The target is a DUF3781 domain-containing protein from Ruminococcus, possibly just one domain of it.

Target sequence: MKDNIELLKHIDELHTTDMGELRIARNTGCAPANAVEFCREIITDCDAVITRRGKNFYALCGGIEITVNASSFTIITAHKHRENIDN

Starting nanobody, numbered sequentially along the chain like the target: EVQLVESGGGLVQPGGSLRLSCAASGGTSRSNFMGWFRQAPGKEREFVAAIDTKSGSGAYADSVKGRFTISADNSKNTAYLQMNSLKPEDTAVYYCAKIRGGNWGDWGQGTLVTVSS

In silico complex, binder last:
Amino acid sequence: MKDNIELLKHIDELHTTDMGELRIARNTGCAPANAVEFCREIITDCDAVITRRGKNFYALCGGIEITVNASSFTIITAHKHRENIDN
Amino acid sequence: EVQLVESGGGLVQPGGSLRLSCAASGGTSRSNFMGWFRQAPGKEREFVAAIDTKSGSGAYADSVKGRFTISADNSKNTAYLQMNSLKPEDTAVYYCAKIRGGNWGDWGQGTLVTVSS
């Protein structure tokens, strides 16, 4: 499936809730007012890997994973992707 | 900044074909996406097609699926829109676009396509 281009088709429909903006900002360090733009830049990056799993798209780039509902194009969350590293 | 130059528009009869070209130059971009949009008089600009130039995968608006094909030649930094089985409702100014800042932000000047008998 061509998940990257299918999500791109709806890039201008991406949105989130007020609580989503705060959650994304807390999890990633971006300013809350920039939460959607931050996610769009990640999703459209040439290194982004996008997959569809169940009801959601998952976009991974630069250690950030973004979850987007595939029906509403609501950004559910963004967070730093944990690596399998032990100290 | 990226410069985008469209070409290939013109007057064609219904059922005819045209091929649009969009040459990109200058600027830098973190995105591999190129797209085509169109705007008919009195209507909002609408999505037509987009391509991921890295994979070659394309997506289309429902109104053009099966009739239009998007492609890219990365050695020329050029995207193409092959338009077949043209209808009067395809009449519009066609714009090429690239992603900037996470959304379609770099646009060409447009090329007019008129489909009329």

Every structure and outcome here comes from prediction, and no binding was measured.

The first round changed the nanobody's Ala59 to Asp, and the variant ranked far worse than the start. This CDR2 alanine had rested against the target's Ile5 and Lys9, but with aspartate the complex could not be modelled reliably. Any attraction to the lysine was probably outweighed by forcing a larger, charged group against the isoleucine.

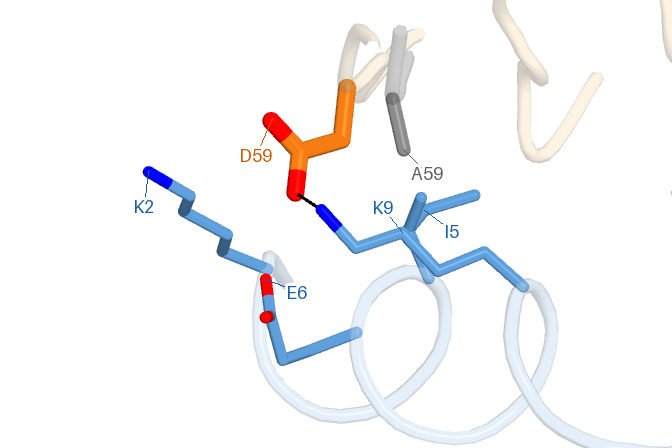
Ala59 to Asp near target Ile5, Glu6 and Lys9, with the old side chain gray, the new one orange and target residues blue. Here and below, any dashes link polar atoms that lie close in one sampled model; a bond that most other predictions lack is treated as absent in the text.

Gly102 to Ser, in CDR3, also ranked far worse and left the nanobody's placement uncertain. The glycine had only grazed the target's Ile11, Arg40, Glu41 and Thr44. Perhaps there was no room for a side chain, or the loop needed backbone angles that glycine adopts most easily.

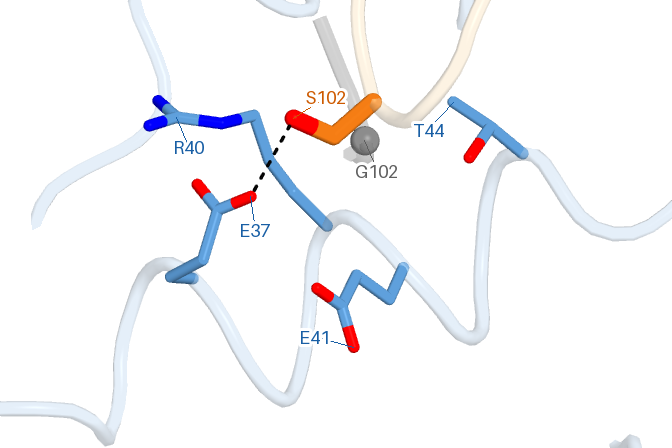
Gly102 to Ser beside target Arg40, Glu41 and Thr44.

Round three, Ile51 to Asn, ranked worse, with no dependable binding geometry. This CDR2 residue had hardly met the target's Ile5, so contacts explained little. An isoleucine here usually faces the nanobody's core, and a polar replacement may have loosened the loop's support.

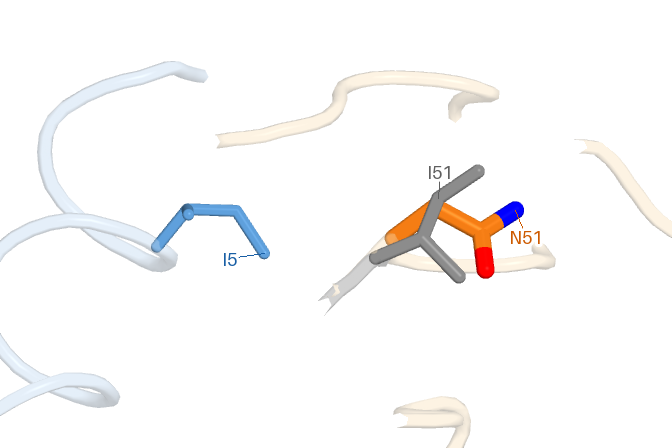
Ile51 to Asn near target Ile5.

Next came Gly58 to Glu together with Asn103 to Gln, a pair that ranked far worse. The nanobody's Gly58 had brushed the target's Ile5, while its Asn103 lay against the target's Asp12. The variant had no trustworthy model, and either the added charged side chain or the longer amide could have been responsible.

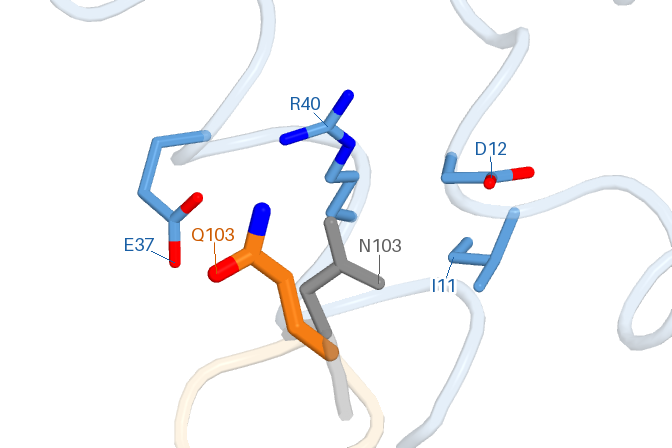
Asn103 to Gln near target Ile11, Asp12 and Arg40.

With Ala59 to Val, the design ranked worse and its docking became doubtful. Valine kept the nonpolar character suited to the target's Ile5 and the stem of Lys9, so its branched bulk was the likelier problem.

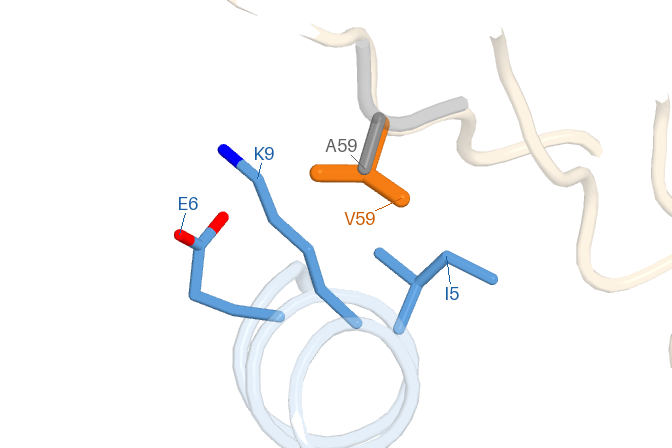
Ala59 to Val beside target Ile5, Glu6 and Lys9.

Ser57 to Pro ranked worse in round six, again without a clear placement. The CDR2 serine had made only glancing contact with the target's Lys2 and Ile5. Proline removes the backbone NH and restricts the chain, which may have distorted the loop.

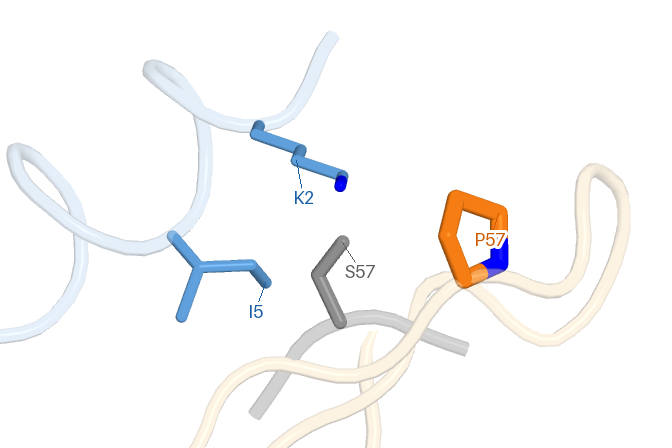
Ser57 to Pro near target Lys2 and Ile5.

Round seven combined Asp52 to Tyr with Gly101 to Asp and ranked far worse, yielding no reliable complex. In CDR2, Asp52 had skimmed the target's Asn4 and Ile5, and in CDR3, Gly101 had skimmed its Glu37 and Glu41. Crowding by the ring and repulsion from the glutamates were both plausible, but could not be separated.

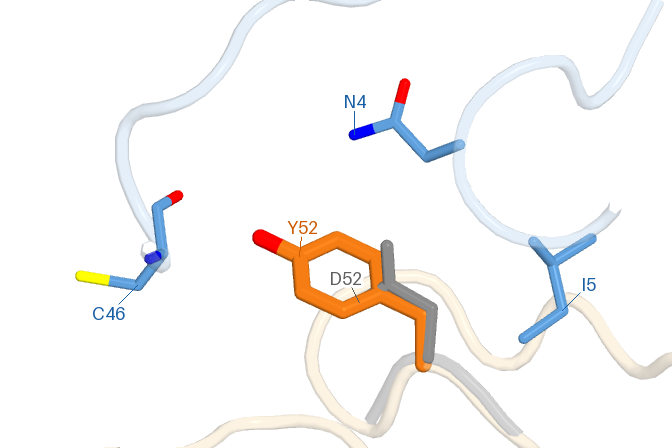
Asp52 to Tyr, laid onto the earlier design's pose, near target Asn4, Ile5 and Cys46.

When Phe33 was changed to Asp, the design ranked far worse and could not be positioned with confidence. The CDR1 ring had covered the target's Ile5, Leu8 and Thr44. A short carboxylate would fill little of that largely hydrophobic patch and would be costly to bury there.

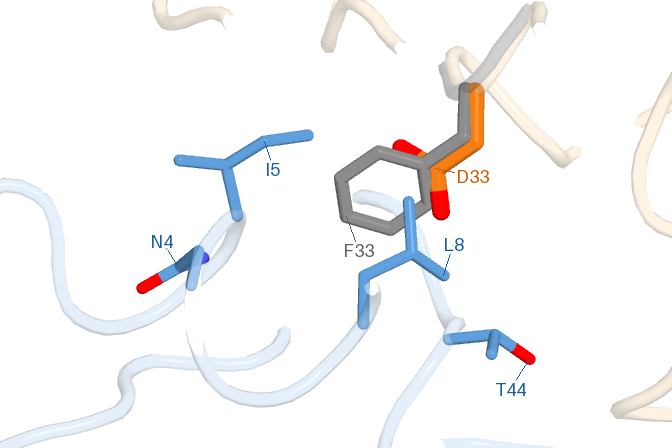
Phe33 to Asp, laid onto the earlier design's pose, near target Ile5, Leu8 and Thr44.

Ala59 to Leu ranked far worse, with no credible arrangement of the two chains. Leucine should suit the target's Ile5 chemically, so this result, like valine's, suggested a shortage of space.

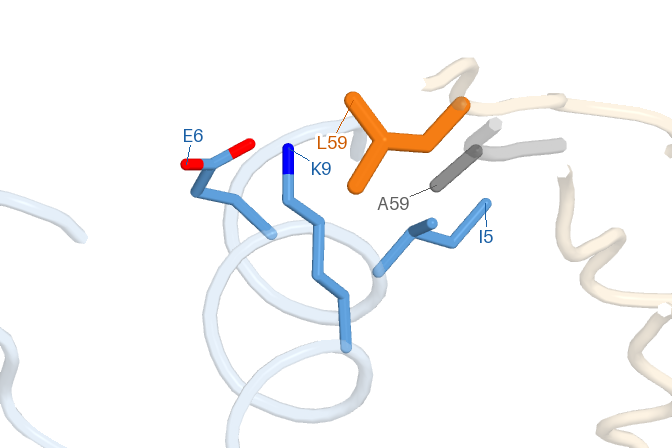
Ala59 to Leu beside target Ile5, Glu6 and Lys9.

Round ten, Ala59 to Asn, likewise ranked far worse and left the interface unresolved. Charged, nonpolar and neutral polar replacements had now all lost to alanine. All were larger, which pointed to a close fit against the target's Ile5 and Lys9.

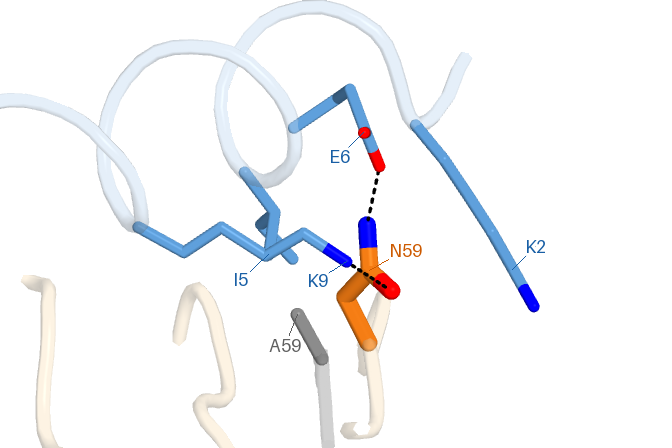
Ala59 to Asn beside target Ile5, Glu6 and Lys9.

The substitution Arg30 to Gln ranked far worse. In CDR1, the arginine had formed salt bridges with the target's Asp45 and Asp47, while its backbone hydrogen bonded to that of the target's Cys46. Glutamine gave no dependable model, probably because a shorter, neutral side chain could not hold this acidic loop.

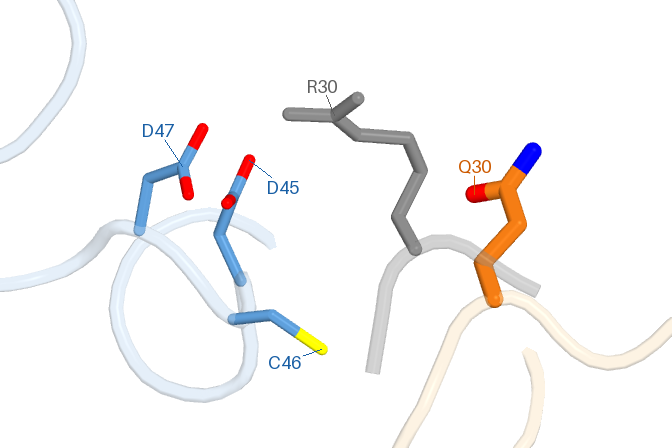
Arg30 to Gln at target Asp45, Cys46 and Asp47.

Phe33 to Tyr ranked better in round twelve and replaced the start as the working design. Tyrosine lay against the target's Ile5, Leu8 and Thr44 just as phenylalanine had. Keeping the ring preserved the hydrophobic contact, but the contacts did not reveal why the hydroxyl helped.

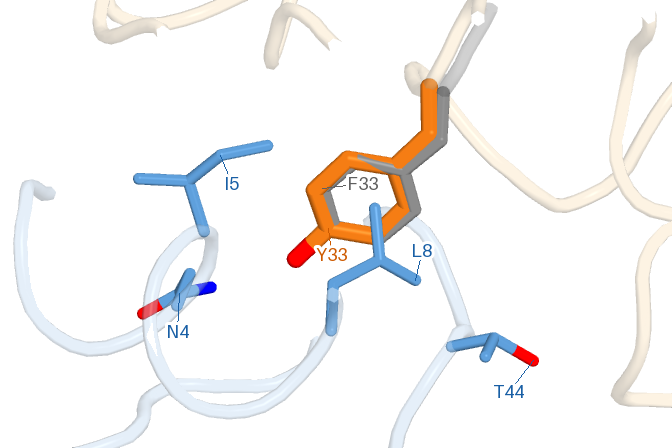
Phe33 to Tyr against target Ile5, Leu8 and Thr44.

On that background, Asp52 to Asn ranked better and was kept. The aspartate had only lightly touched the target's Met1, Asn4 and Ile5, whereas asparagine hydrogen bonded to its Asp3 and settled against Ile5. Exchanging a negative charge for a hydrogen bond donor probably let CDR2 approach the acidic Asp3. The nanobody's Ser55 also bonded to Asp3, Ser57 bonded to that residue's backbone, and Ala59 reached the target's Glu6, although Arg30 lost its salt bridge to the target's Asp47.

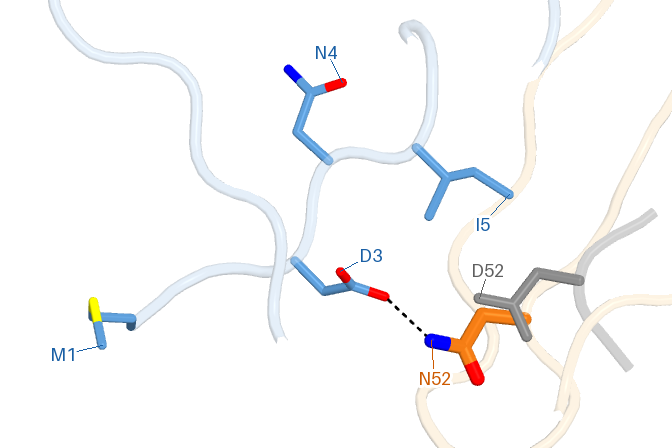
Asp52 to Asn near target Asp3, Asn4 and Ile5.

Round fourteen paired Thr53 to Pro with Lys54 to Asn. It ranked better, and both substitutions joined the working design. Threonine had made no consistent contact, and proline only grazed the target's Cys46. At position 54, a salt bridge to the target's Asp47 became a hydrogen bond.

Nearby, the nanobody's Tyr33 extended its contact to the target's Asp45 and Cys46, Asn32 took over from Ser31 in bonding to the target's Thr44 backbone, and Asn52 left the target's Ile5. A stiffer CDR2 may have seated better against the target loop, but neither substitution was tested alone.

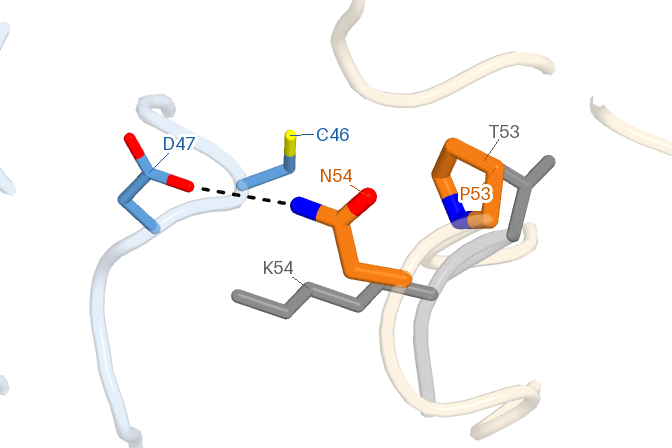
Thr53 to Pro and Lys54 to Asn beside target Cys46 and Asp47.

Asn52 to Ser ranked far worse than this working design and gave no reliable placement. By then the asparagine was hydrogen bonding to both the target's Asp3 and the backbone of its Cys46. Serine was probably too short to link these sequence-distant parts of the target.

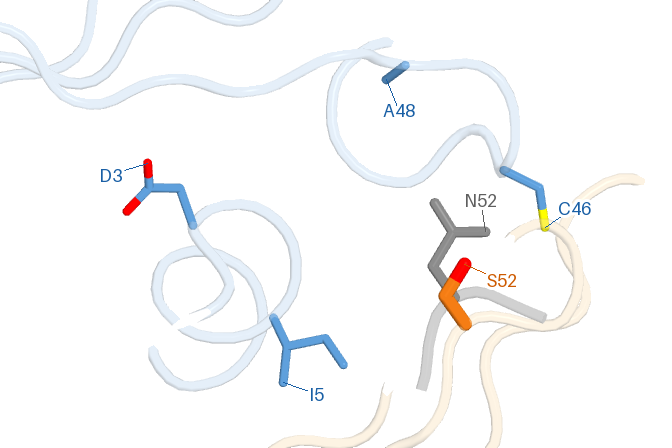
Asn52 to Ser near target Asp3, Ile5 and Cys46.

Changing Gly101 to Ser along with Gly102 to Glu ranked far worse, and the predicted docking became uncertain. Both glycines had lightly touched the target's Glu41, with Gly102 also near its Ile11, Arg40 and Thr44. The two effects could not be separated, but every variant that added a side chain at either position had suffered, consistent with a tight CDR3 turn.

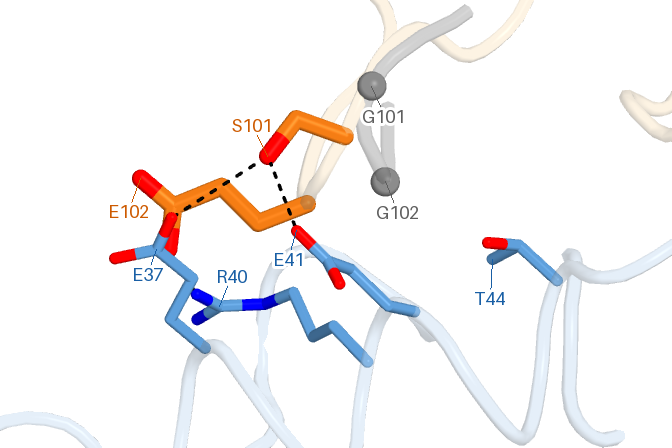
Gly101 to Ser and Gly102 to Glu near target Glu37, Arg40, Glu41 and Thr44.

Tyr33 to Arg ranked far worse, with no convincing complex. The tyrosine had spanned the target's Ile5, Leu8, Thr44, Asp45 and Cys46. Despite the acidic residues nearby, a positive charge fared poorly just as a negative one had, suggesting that this patch needed an uncharged ring.

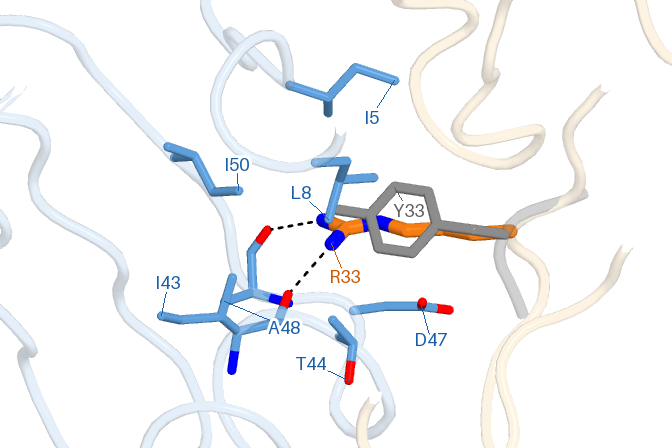
Tyr33 to Arg among target Ile5, Leu8, Thr44 and Asp47.

The best design overall was that of round fourteen, carrying Phe33 to Tyr, Asp52 to Asn, Thr53 to Pro and Lys54 to Asn. It ranked far better than the start, and its interface was predicted with confidence.

Final sequence: EVQLVESGGGLVQPGGSLRLSCAASGGTSRSNYMGWFRQAPGKEREFVAAINPNSGSGAYADSVKGRFTISADNSKNTAYLQMNSLKPEDTAVYYCAKIRGGNWGDWGQGTLVTVSS

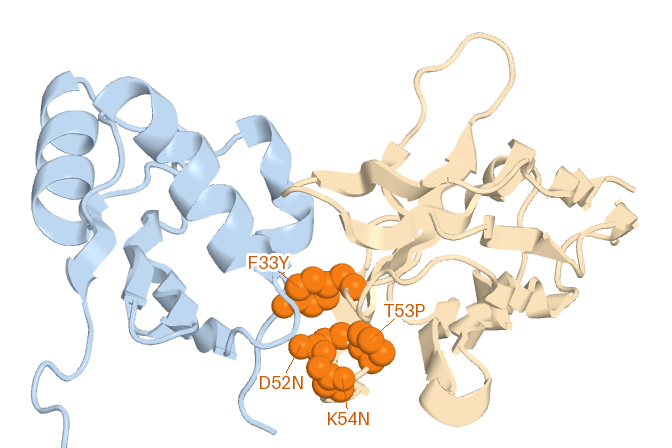
The whole final complex, with the target pale blue, the nanobody pale orange and the side chains that differ from the start as orange spheres.

Against this target, the predictions favored an aromatic ring at nanobody position 33, preferably tyrosine, over the target's Ile5, Leu8 and Thr44. They also favored a positive charge at position 30, where arginine paired with both Asp45 and Asp47 of the target in the final model. Around these, neutral polar groups supplied the hydrogen bonds: Asn52 to the target's Asp3 and Cys46 backbone, Ser55 and Ser57 to its Asp3, and Asn32 to its Thr44 and Cys46 backbones. Pro53 and Asn54, the latter bonding to the target's Asp47, were supported only as a pair.

Other predicted contacts were never tested individually. In the framework, Phe47, Tyr60 and Asp62 engaged the target's Lys9, and Lys65 paired with its Glu6. In CDR3, Ile99, Asn103 and Trp104 met the target's Thr44, Asp12 and Ile11, respectively.

The predictions also favored keeping Ala59 small, Ile51 hydrophobic and Gly102 free of a side chain, with weaker evidence for Gly101. They went against charge at position 33, a neutral glutamine at 30, proline at 57, and aspartate or serine in place of the amide at 52.